Fitting a nanobody to a DUF4258 protein

How does a binder cover greasy side chains while satisfying the charges around them? That is the problem on this DUF4258 domain-containing protein from Actinomycetes, whose strands offer methionine, isoleucine and aromatic rings amid acids and bases. Nothing here is measured: every structure and outcome comes from computation.

The target: MRIHLGLVTATPSVERKLRSKHRGLTLADVRAAIQWPAVCASAWDDHPEYGRRLMAIGNDGRGEIVCYLTPIPYWDEDADTWALRTAWRL

The starting nanobody, our first running best: QVQLQESGGGLVQAGGSLRLSCAASGSSFGFNLMGWYRQAPGKQRELLASILISGGALYADSVKDRFTISRDNAKNTVYLQINSLKPEDTAVYYCNSLNFEGEDTLDEYWGQGTQVTVSS

Folding the sequences together gives this model.
């Protein structure tokens, strides 16, 4: 089944982290890069501490953004809605 | 510690092709996200292509119809096929590896670069 990032969400805590620790990155920037209909690439990543996360890469028109996401609900790899864990502008 | 070595650069005539290689060694963890960049004299380094461990790739618009990134995970090597070369493609080409330590730290590893020179 193909990954579909229909809606990317973030908690206020994640948005604050991106703004303060990740060069002012915003949820809007991330959505522009990876949320449908943006073209992005993704791969599953299994981390011993953080568990299974989706790594996604896209471009918001100002550069490449890389991020980790988990589906909502966390067990549904066919989910339309995804929670942003973290992101970096490259 | 990750070590990256680029190769395959050289002098080529306009319209020609080269295949650049980036061999990775060192750390025992995987190379989840690898990229190719270039930098011409007096210009900022620019991202050309990125590739995930799965083979999924993303390209800069300026090169997406001429360049192809690929990887051989068994050899820990990433390639950049650069076709239909133009004098404007003259630059030092670098590969990098991004290592994510959880969700707060991003470690970047860079190669020394390989020169590509395109004559008209």

Numbering is sequential along each chain, with no antibody scheme. Changed residues are always the nanobody's, and the residues they touch are the target's.

1. Leu58 in CDR2 rests on Ile57, Gly58 and Glu64, while Asp104 in CDR3 grazes Lys17 and Trp88. Is histidine in place of Leu58, with glutamate in place of Asp104, an improvement or a regression? A large predicted regression. Both keep their neighbors, but the binder's Ser50 loses its hydrogen bond to Glu64 and its Leu52 leaves Ile57, suggesting a disturbed CDR2.

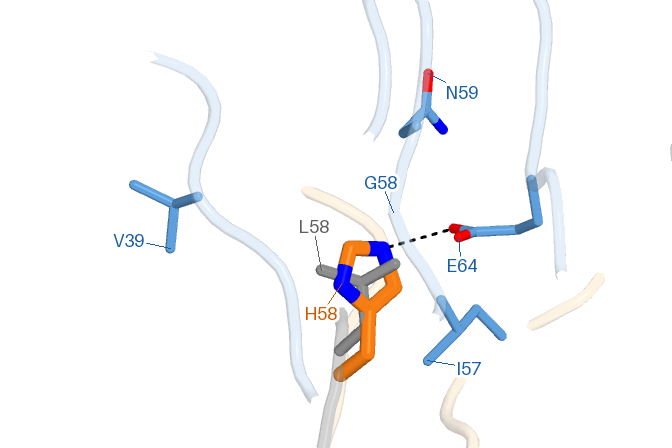
Histidine in place of Leu58 near Ile57 and Glu64, with the old side chain gray, the new orange and target residues blue. Dashes in these pictures mark polar contacts in a single prediction; a bond that most other predictions lack is treated as absent in the text.

2. Leu33 in CDR1 covers Met55, Ile57 and Val66; Gly56 in CDR2 skims Ala41; Phe100 in CDR3 covers Met55, Val66, Tyr68 and Trp88. Would arginine in place of both Leu33 and Gly56, with leucine in place of Phe100, hurt the grip? Yes, predicted binding weakens sharply. Arg33 pairs with Glu64, but both it and Leu100 miss Val66, and Leu100 also misses Met55. One salt bridge seemingly cannot repay the lost packing.

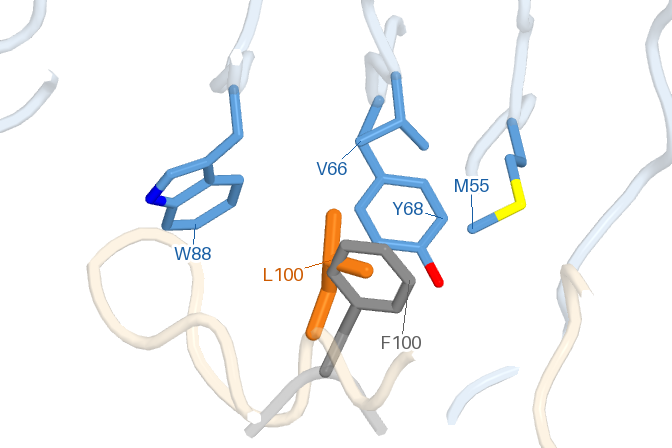
Leucine in place of Phe100, with Met55, Val66, Tyr68 and Trp88.

3. Both Leu33 and Leu58 lean on Ile57. Is phenylalanine in place of each likely to harm the interaction? Yes, badly, by prediction. Phe33 trades Ile57 and Val66 for Leu90, Phe58 adds Asn59, and the binder's Ser50 again releases Glu64. The rings may be too bulky together.

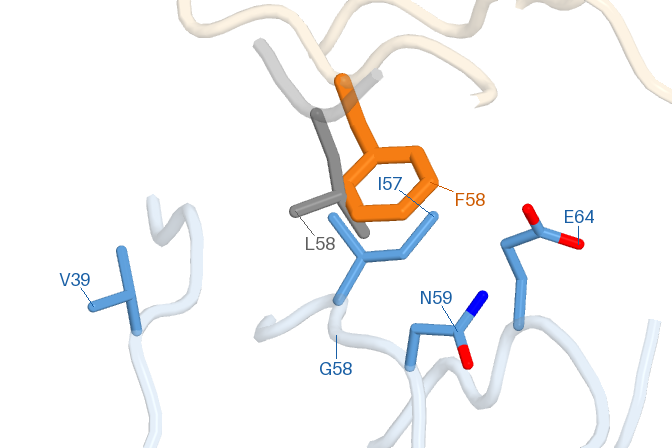
Phenylalanine in place of Leu58, near Ile57, Asn59 and Glu64.

4. Leu52 in CDR2 sits on Ala41, Ser42, Ala43, Met55 and Ile57. Is glutamate in place of Leu52 a gain or a loss? A heavy predicted loss. No reliable binding arrangement emerges, plausibly because this largely nonpolar patch offers the charge no partner.

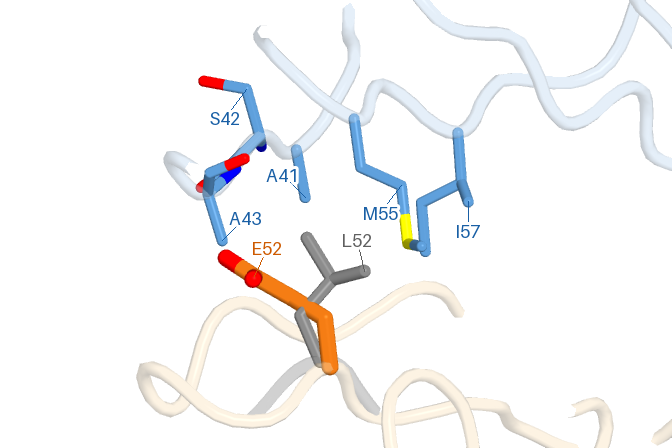
Glutamate in place of Leu52, overlaid on the earlier pose near Ala43, Met55 and Ile57.

5. Gly102 in CDR3 brushes His47, Tyr50, Arg53 and Trp88. Would alanine in place of Gly102 loosen the hold? No, predicted binding holds about steady. Alanine only grazes Tyr50 and Trp88, so it probably buries little, and a new salt bridge from the binder's Asp104 to Lys21 brings no clear benefit.

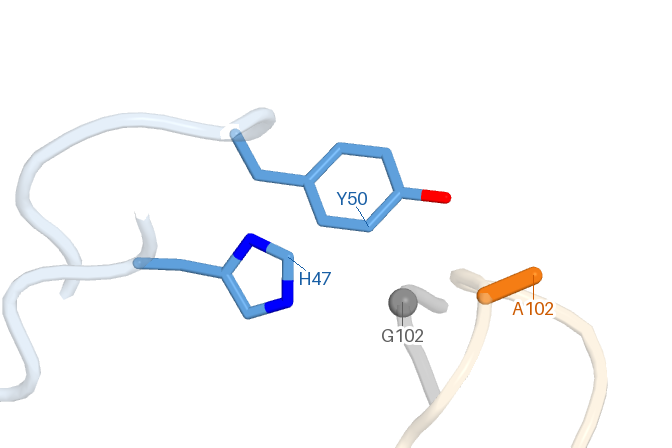
Alanine in place of Gly102, beside His47 and Tyr50.

6. Return to Leu52, on the patch around Met55 and Ile57. Is phenylalanine in place of Leu52 likely to hurt? Yes, the predicted damage is large. The ring keeps all of leucine's partners, but the binder loses hydrogen bonds from Asn32 to Asp45 and Ser50 to Glu64, and its Leu33 leaves Val66. Extra bulk apparently displaces the neighbors.

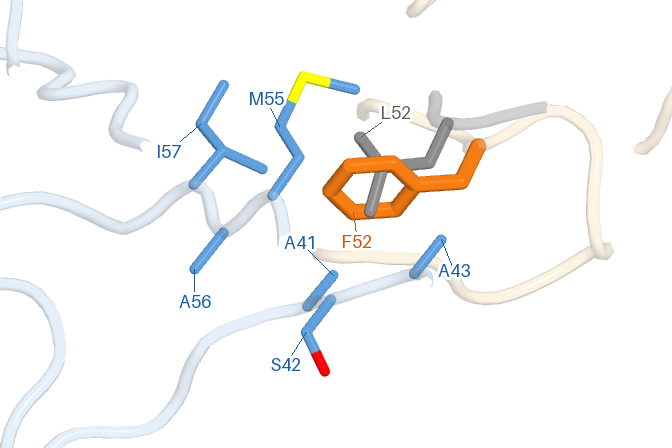
Phenylalanine in place of Leu52, against Ala41, Ala43, Met55 and Ile57.

7. Gly56 skims Ala41, Leu58 rests on Ile57, and Gly102 brushes Tyr50. Do serine in place of Gly56, aspartate in place of Leu58 and tyrosine in place of Gly102 help or harm? They are predicted to harm greatly, leaving no dependable pose. Aspartate near the target's Glu64 could be repelled, though that change is not isolated.

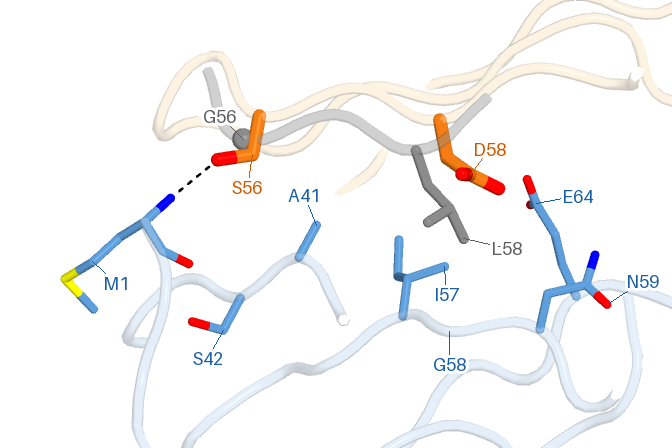
Aspartate in place of Leu58 and serine in place of Gly56, near Ala41, Ile57 and Glu64.

8. Leu52 packs against Ile57, and Gly102 lies lightly by His47. Would phenylalanine in place of Leu52, with histidine in place of Gly102, weaken the grip? Yes, severely in the prediction. His102 makes only glancing contact, Phe52 misses Ile57, and the binder's Ser50 loses Glu64. Phenylalanine alone is costly, making it the likelier cause.

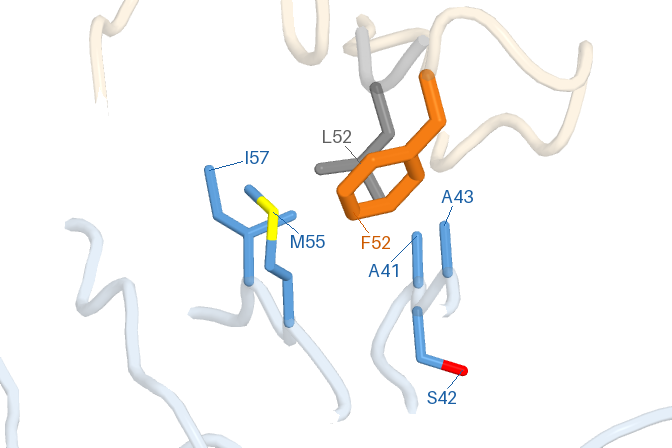
Phenylalanine in place of Leu52, with Ala43, Met55 and Ile57.

9. Glu101 in CDR3 has no lasting partner, whereas Leu52 spans Ala41 to Ile57. Is aspartate in place of Glu101, with phenylalanine in place of Leu52, likely to do harm? Yes, a great deal is expected. Asp101 also finds nothing, Phe52 misses Ala41 and Ile57, and the hydrogen bonds lost in candidate 6 vanish again, pointing to the ring.

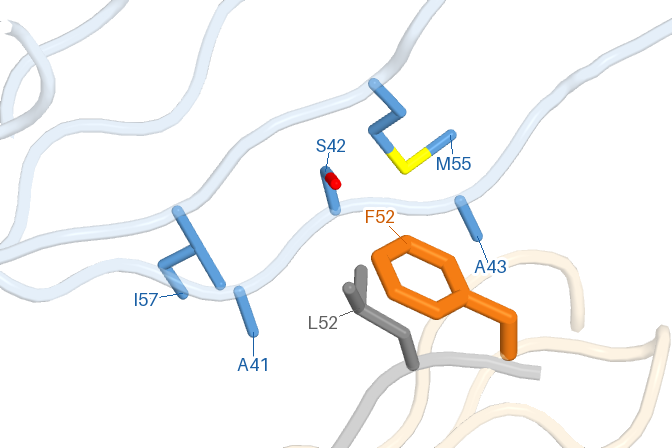
Phenylalanine in place of Leu52, near Ser42, Ala43 and Met55.

10. Gly102 only brushes the His47 loop. Is tryptophan in place of Gly102 an advance or a setback? Neither; it is predicted to perform about on par. The indole packs against His47, Glu49 and Tyr50, so there seems to be room here but little reward for filling it.

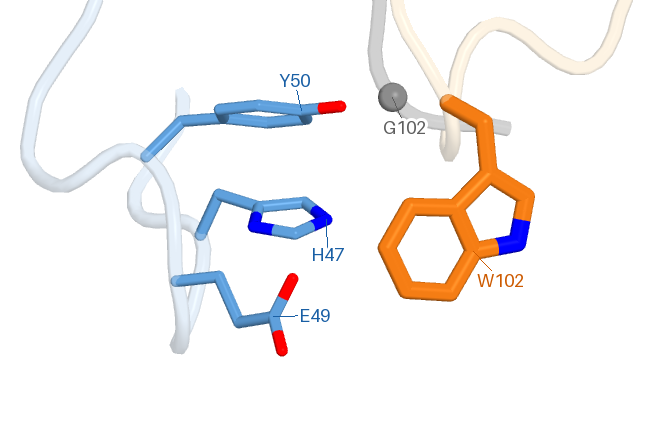
Tryptophan in place of Gly102, beside His47, Glu49 and Tyr50.

11. Leu106 in CDR3 lies against Trp88. Would arginine in place of Leu106 hurt the grip? No, predicted binding improves, and this becomes the running best. Arginine still packs on Trp88 and adds a hydrogen bond to the backbone of Arg89, while the binder's Ser54 settles against Ala43. A long stem with a polar tip probably serves both ring and backbone.

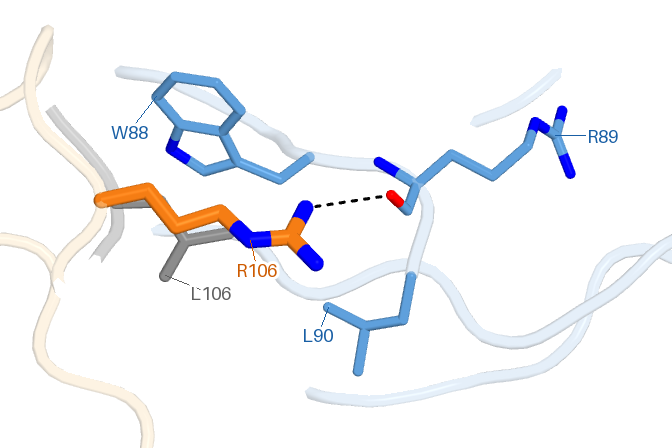
Arginine in place of Leu106, with Trp88, Arg89 and Leu90.

12. Gly56 still just skims Ala41. Is asparagine in place of Gly56 likely to hurt? Yes, predicted binding falls steeply. Asn56 bonds to the backbone of Ser42, but the binder's Ser54 loses its own bond there and its contact with Ala43, and its Ser50 releases Glu64. In this pose, asparagine seems to compete with a neighbor.

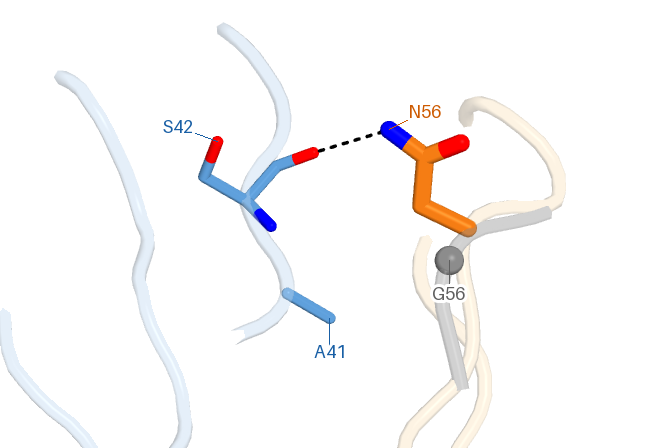
Asparagine in place of Gly56, near Ala41 and Ser42.

13. Leu52 covers Met55 and Ile57, and Ser54 bonds to the backbone of Ser42. Is lysine in place of Leu52, with glycine in place of Ser54, a step forward or back? A long step back, by prediction, with no trustworthy pose. Charge again seems unwelcome at position 52, though removing serine's hydroxyl may contribute.

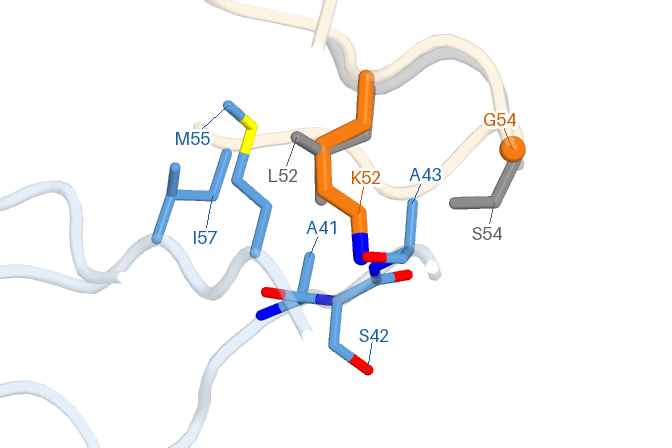
Lysine in place of Leu52 and glycine in place of Ser54, overlaid on the earlier pose near Ser42, Met55 and Ile57.

14. In CDR3, Glu103 forms salt bridges with Arg53 and Arg85 and a backbone hydrogen bond with Thr86, while Glu108 has no steady partner. Would tyrosine in place of Glu103, with valine in place of Glu108, weaken the hold? No, predicted binding strengthens, and both changes carry forward. Tyr103 packs among Tyr50, Arg53, Tyr68, Arg85 and Thr86, hydrogen-bonding to Arg53 and, through backbone, to His22 and Thr86. Val108 meets Leu90. The pose shifts, bringing the binder's framework Tyr37 and Arg45 onto Glu64 and its Leu47 onto Ile57. Broader packing may outweigh the surrendered salt bridges, but neither change can claim sole credit.

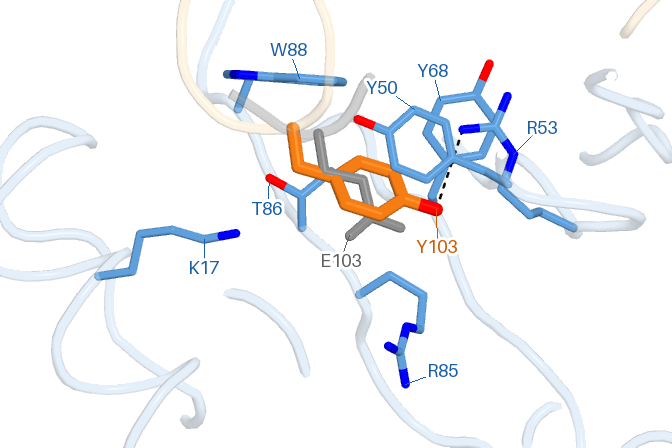
Tyrosine in place of Glu103, among Tyr50, Arg53, Tyr68, Arg85 and Thr86.

15. Now Ser54 bonds to Asp45, Gly56 skims Ala43, and Phe100 covers Met55, Tyr68 and Trp88. Are proline in place of Ser54, aspartate in place of Gly56 and leucine in place of Phe100 likely to hurt? Yes, predicted binding drops drastically, and no convincing pose remains. Losing either the hydroxyl or the ring could matter; the causes cannot be separated.

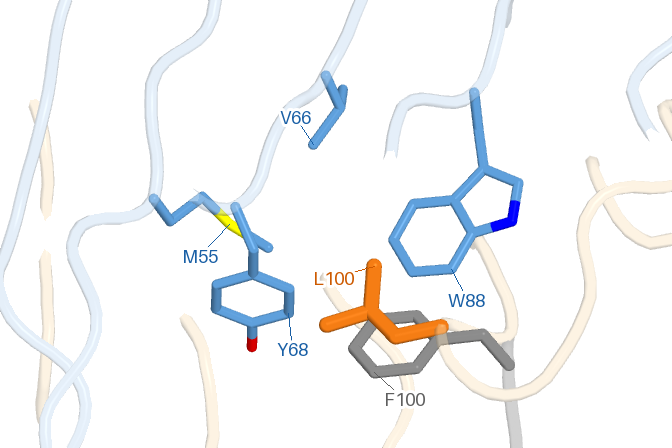
Leucine in place of Phe100, overlaid on the earlier pose near Met55, Tyr68 and Trp88.

16. Ser50 grazes Ile57, Leu52 rests on Asp45 and Met55, and Val108 meets Leu90. Do glycine in place of Ser50, proline in place of Leu52 and threonine in place of Val108 bring improvement or regression? A predicted regression. Thr108 keeps Leu90, but Gly50 has no steady contact, Pro52 hardly reaches Met55, and the binder's Phe100 leaves it. Uncovering that methionine is a plausible cost.

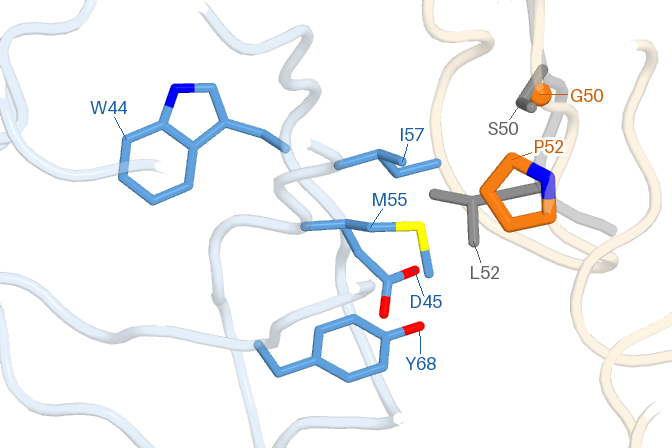
Proline in place of Leu52 and glycine in place of Ser50, near Asp45, Met55 and Ile57.

17. Leu33 covers Met55 and Val66, and Val108 sits on Leu90. Would isoleucine in place of Leu33, with tyrosine in place of Val108, hurt the grip? Yes, greatly, in the prediction. Ile33 trades Val66 for Ile57, and Tyr108 scarcely touches Leu90. The pose moves and the framework contacts from candidate 14 disappear, which likely explains the loss.

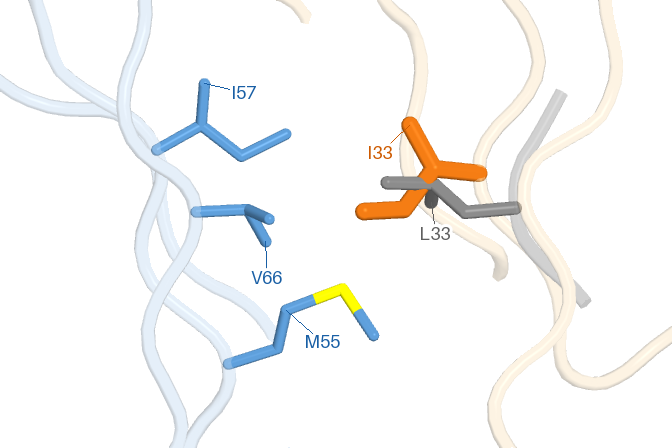
Isoleucine in place of Leu33, with Met55, Ile57 and Val66.

18. Gly30 in CDR1 and Thr105 in CDR3 lack steady partners, and Gly56 skims Ala43. Are proline in place of Gly30, asparagine in place of Gly56 and isoleucine in place of Thr105 likely to hurt? No, together they are predicted to help, and all are kept. Pro30 stays clear of the target, Ile105 packs on Trp88, and Asn56 bonds to the backbone of Trp44, although the binder's Ser54 releases Asp45. The shifted pose may accommodate asparagine better than in candidate 12, or its companions may offset a cost.

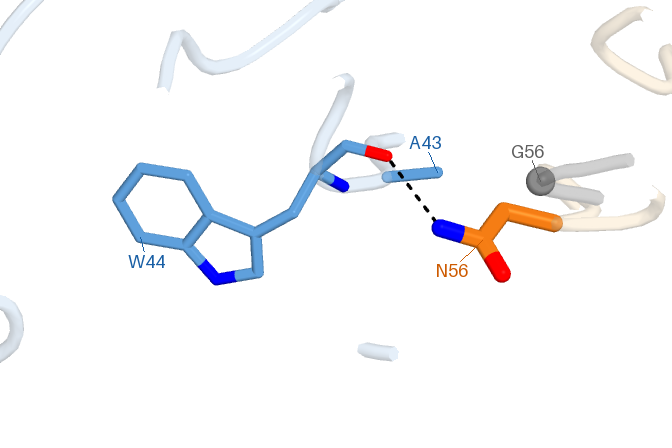
Asparagine in place of Gly56, near Ala43 and Trp44.

The best design overall combines candidates 11, 14 and 18, and is predicted to bind far better than the start, with a confidently modelled interface.

Its sequence: QVQLQESGGGLVQAGGSLRLSCAASGSSFPFNLMGWYRQAPGKQRELLASILISGNALYADSVKDRFTISRDNAKNTVYLQINSLKPEDTAVYYCNSLNFEGYDIRDVYWGQGTQVTVSS

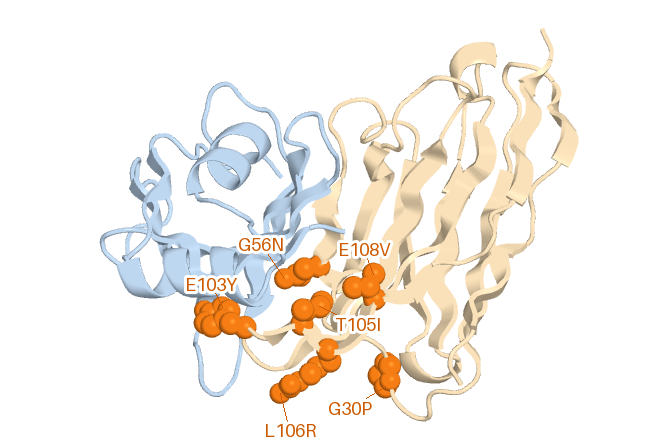
The final complex, target pale blue and binder pale orange, with side chains that differ from the start as orange spheres.

What does this target want? The predictions favor nonpolar cover for its Met55, Ile57, Val66, Tyr68, Trp88 and Leu90, supplied by the binder's leucines at 33, 47, 52, 58 and 98, with Phe100 and Ile105. They favor tyrosine at binder position 103, among the target's arginines and tyrosines, introduced together with a compact valine at 108. Polar partners belong around that patch: the binder's Arg45, Asp61 and Asp104 pair with the target's Glu64, Arg2 and Lys17. Arginine at binder position 106 helps when introduced, though it is not among the final main contacts, and asparagine at 56 appears to depend on context.

The predictions argue against charge or an aromatic ring at binder position 52. More tentatively, since those changes come only in company, they discourage replacing the binder's Leu33, Leu58 or Phe100. Above all, they caution against gaining one contact by dislodging its neighbors.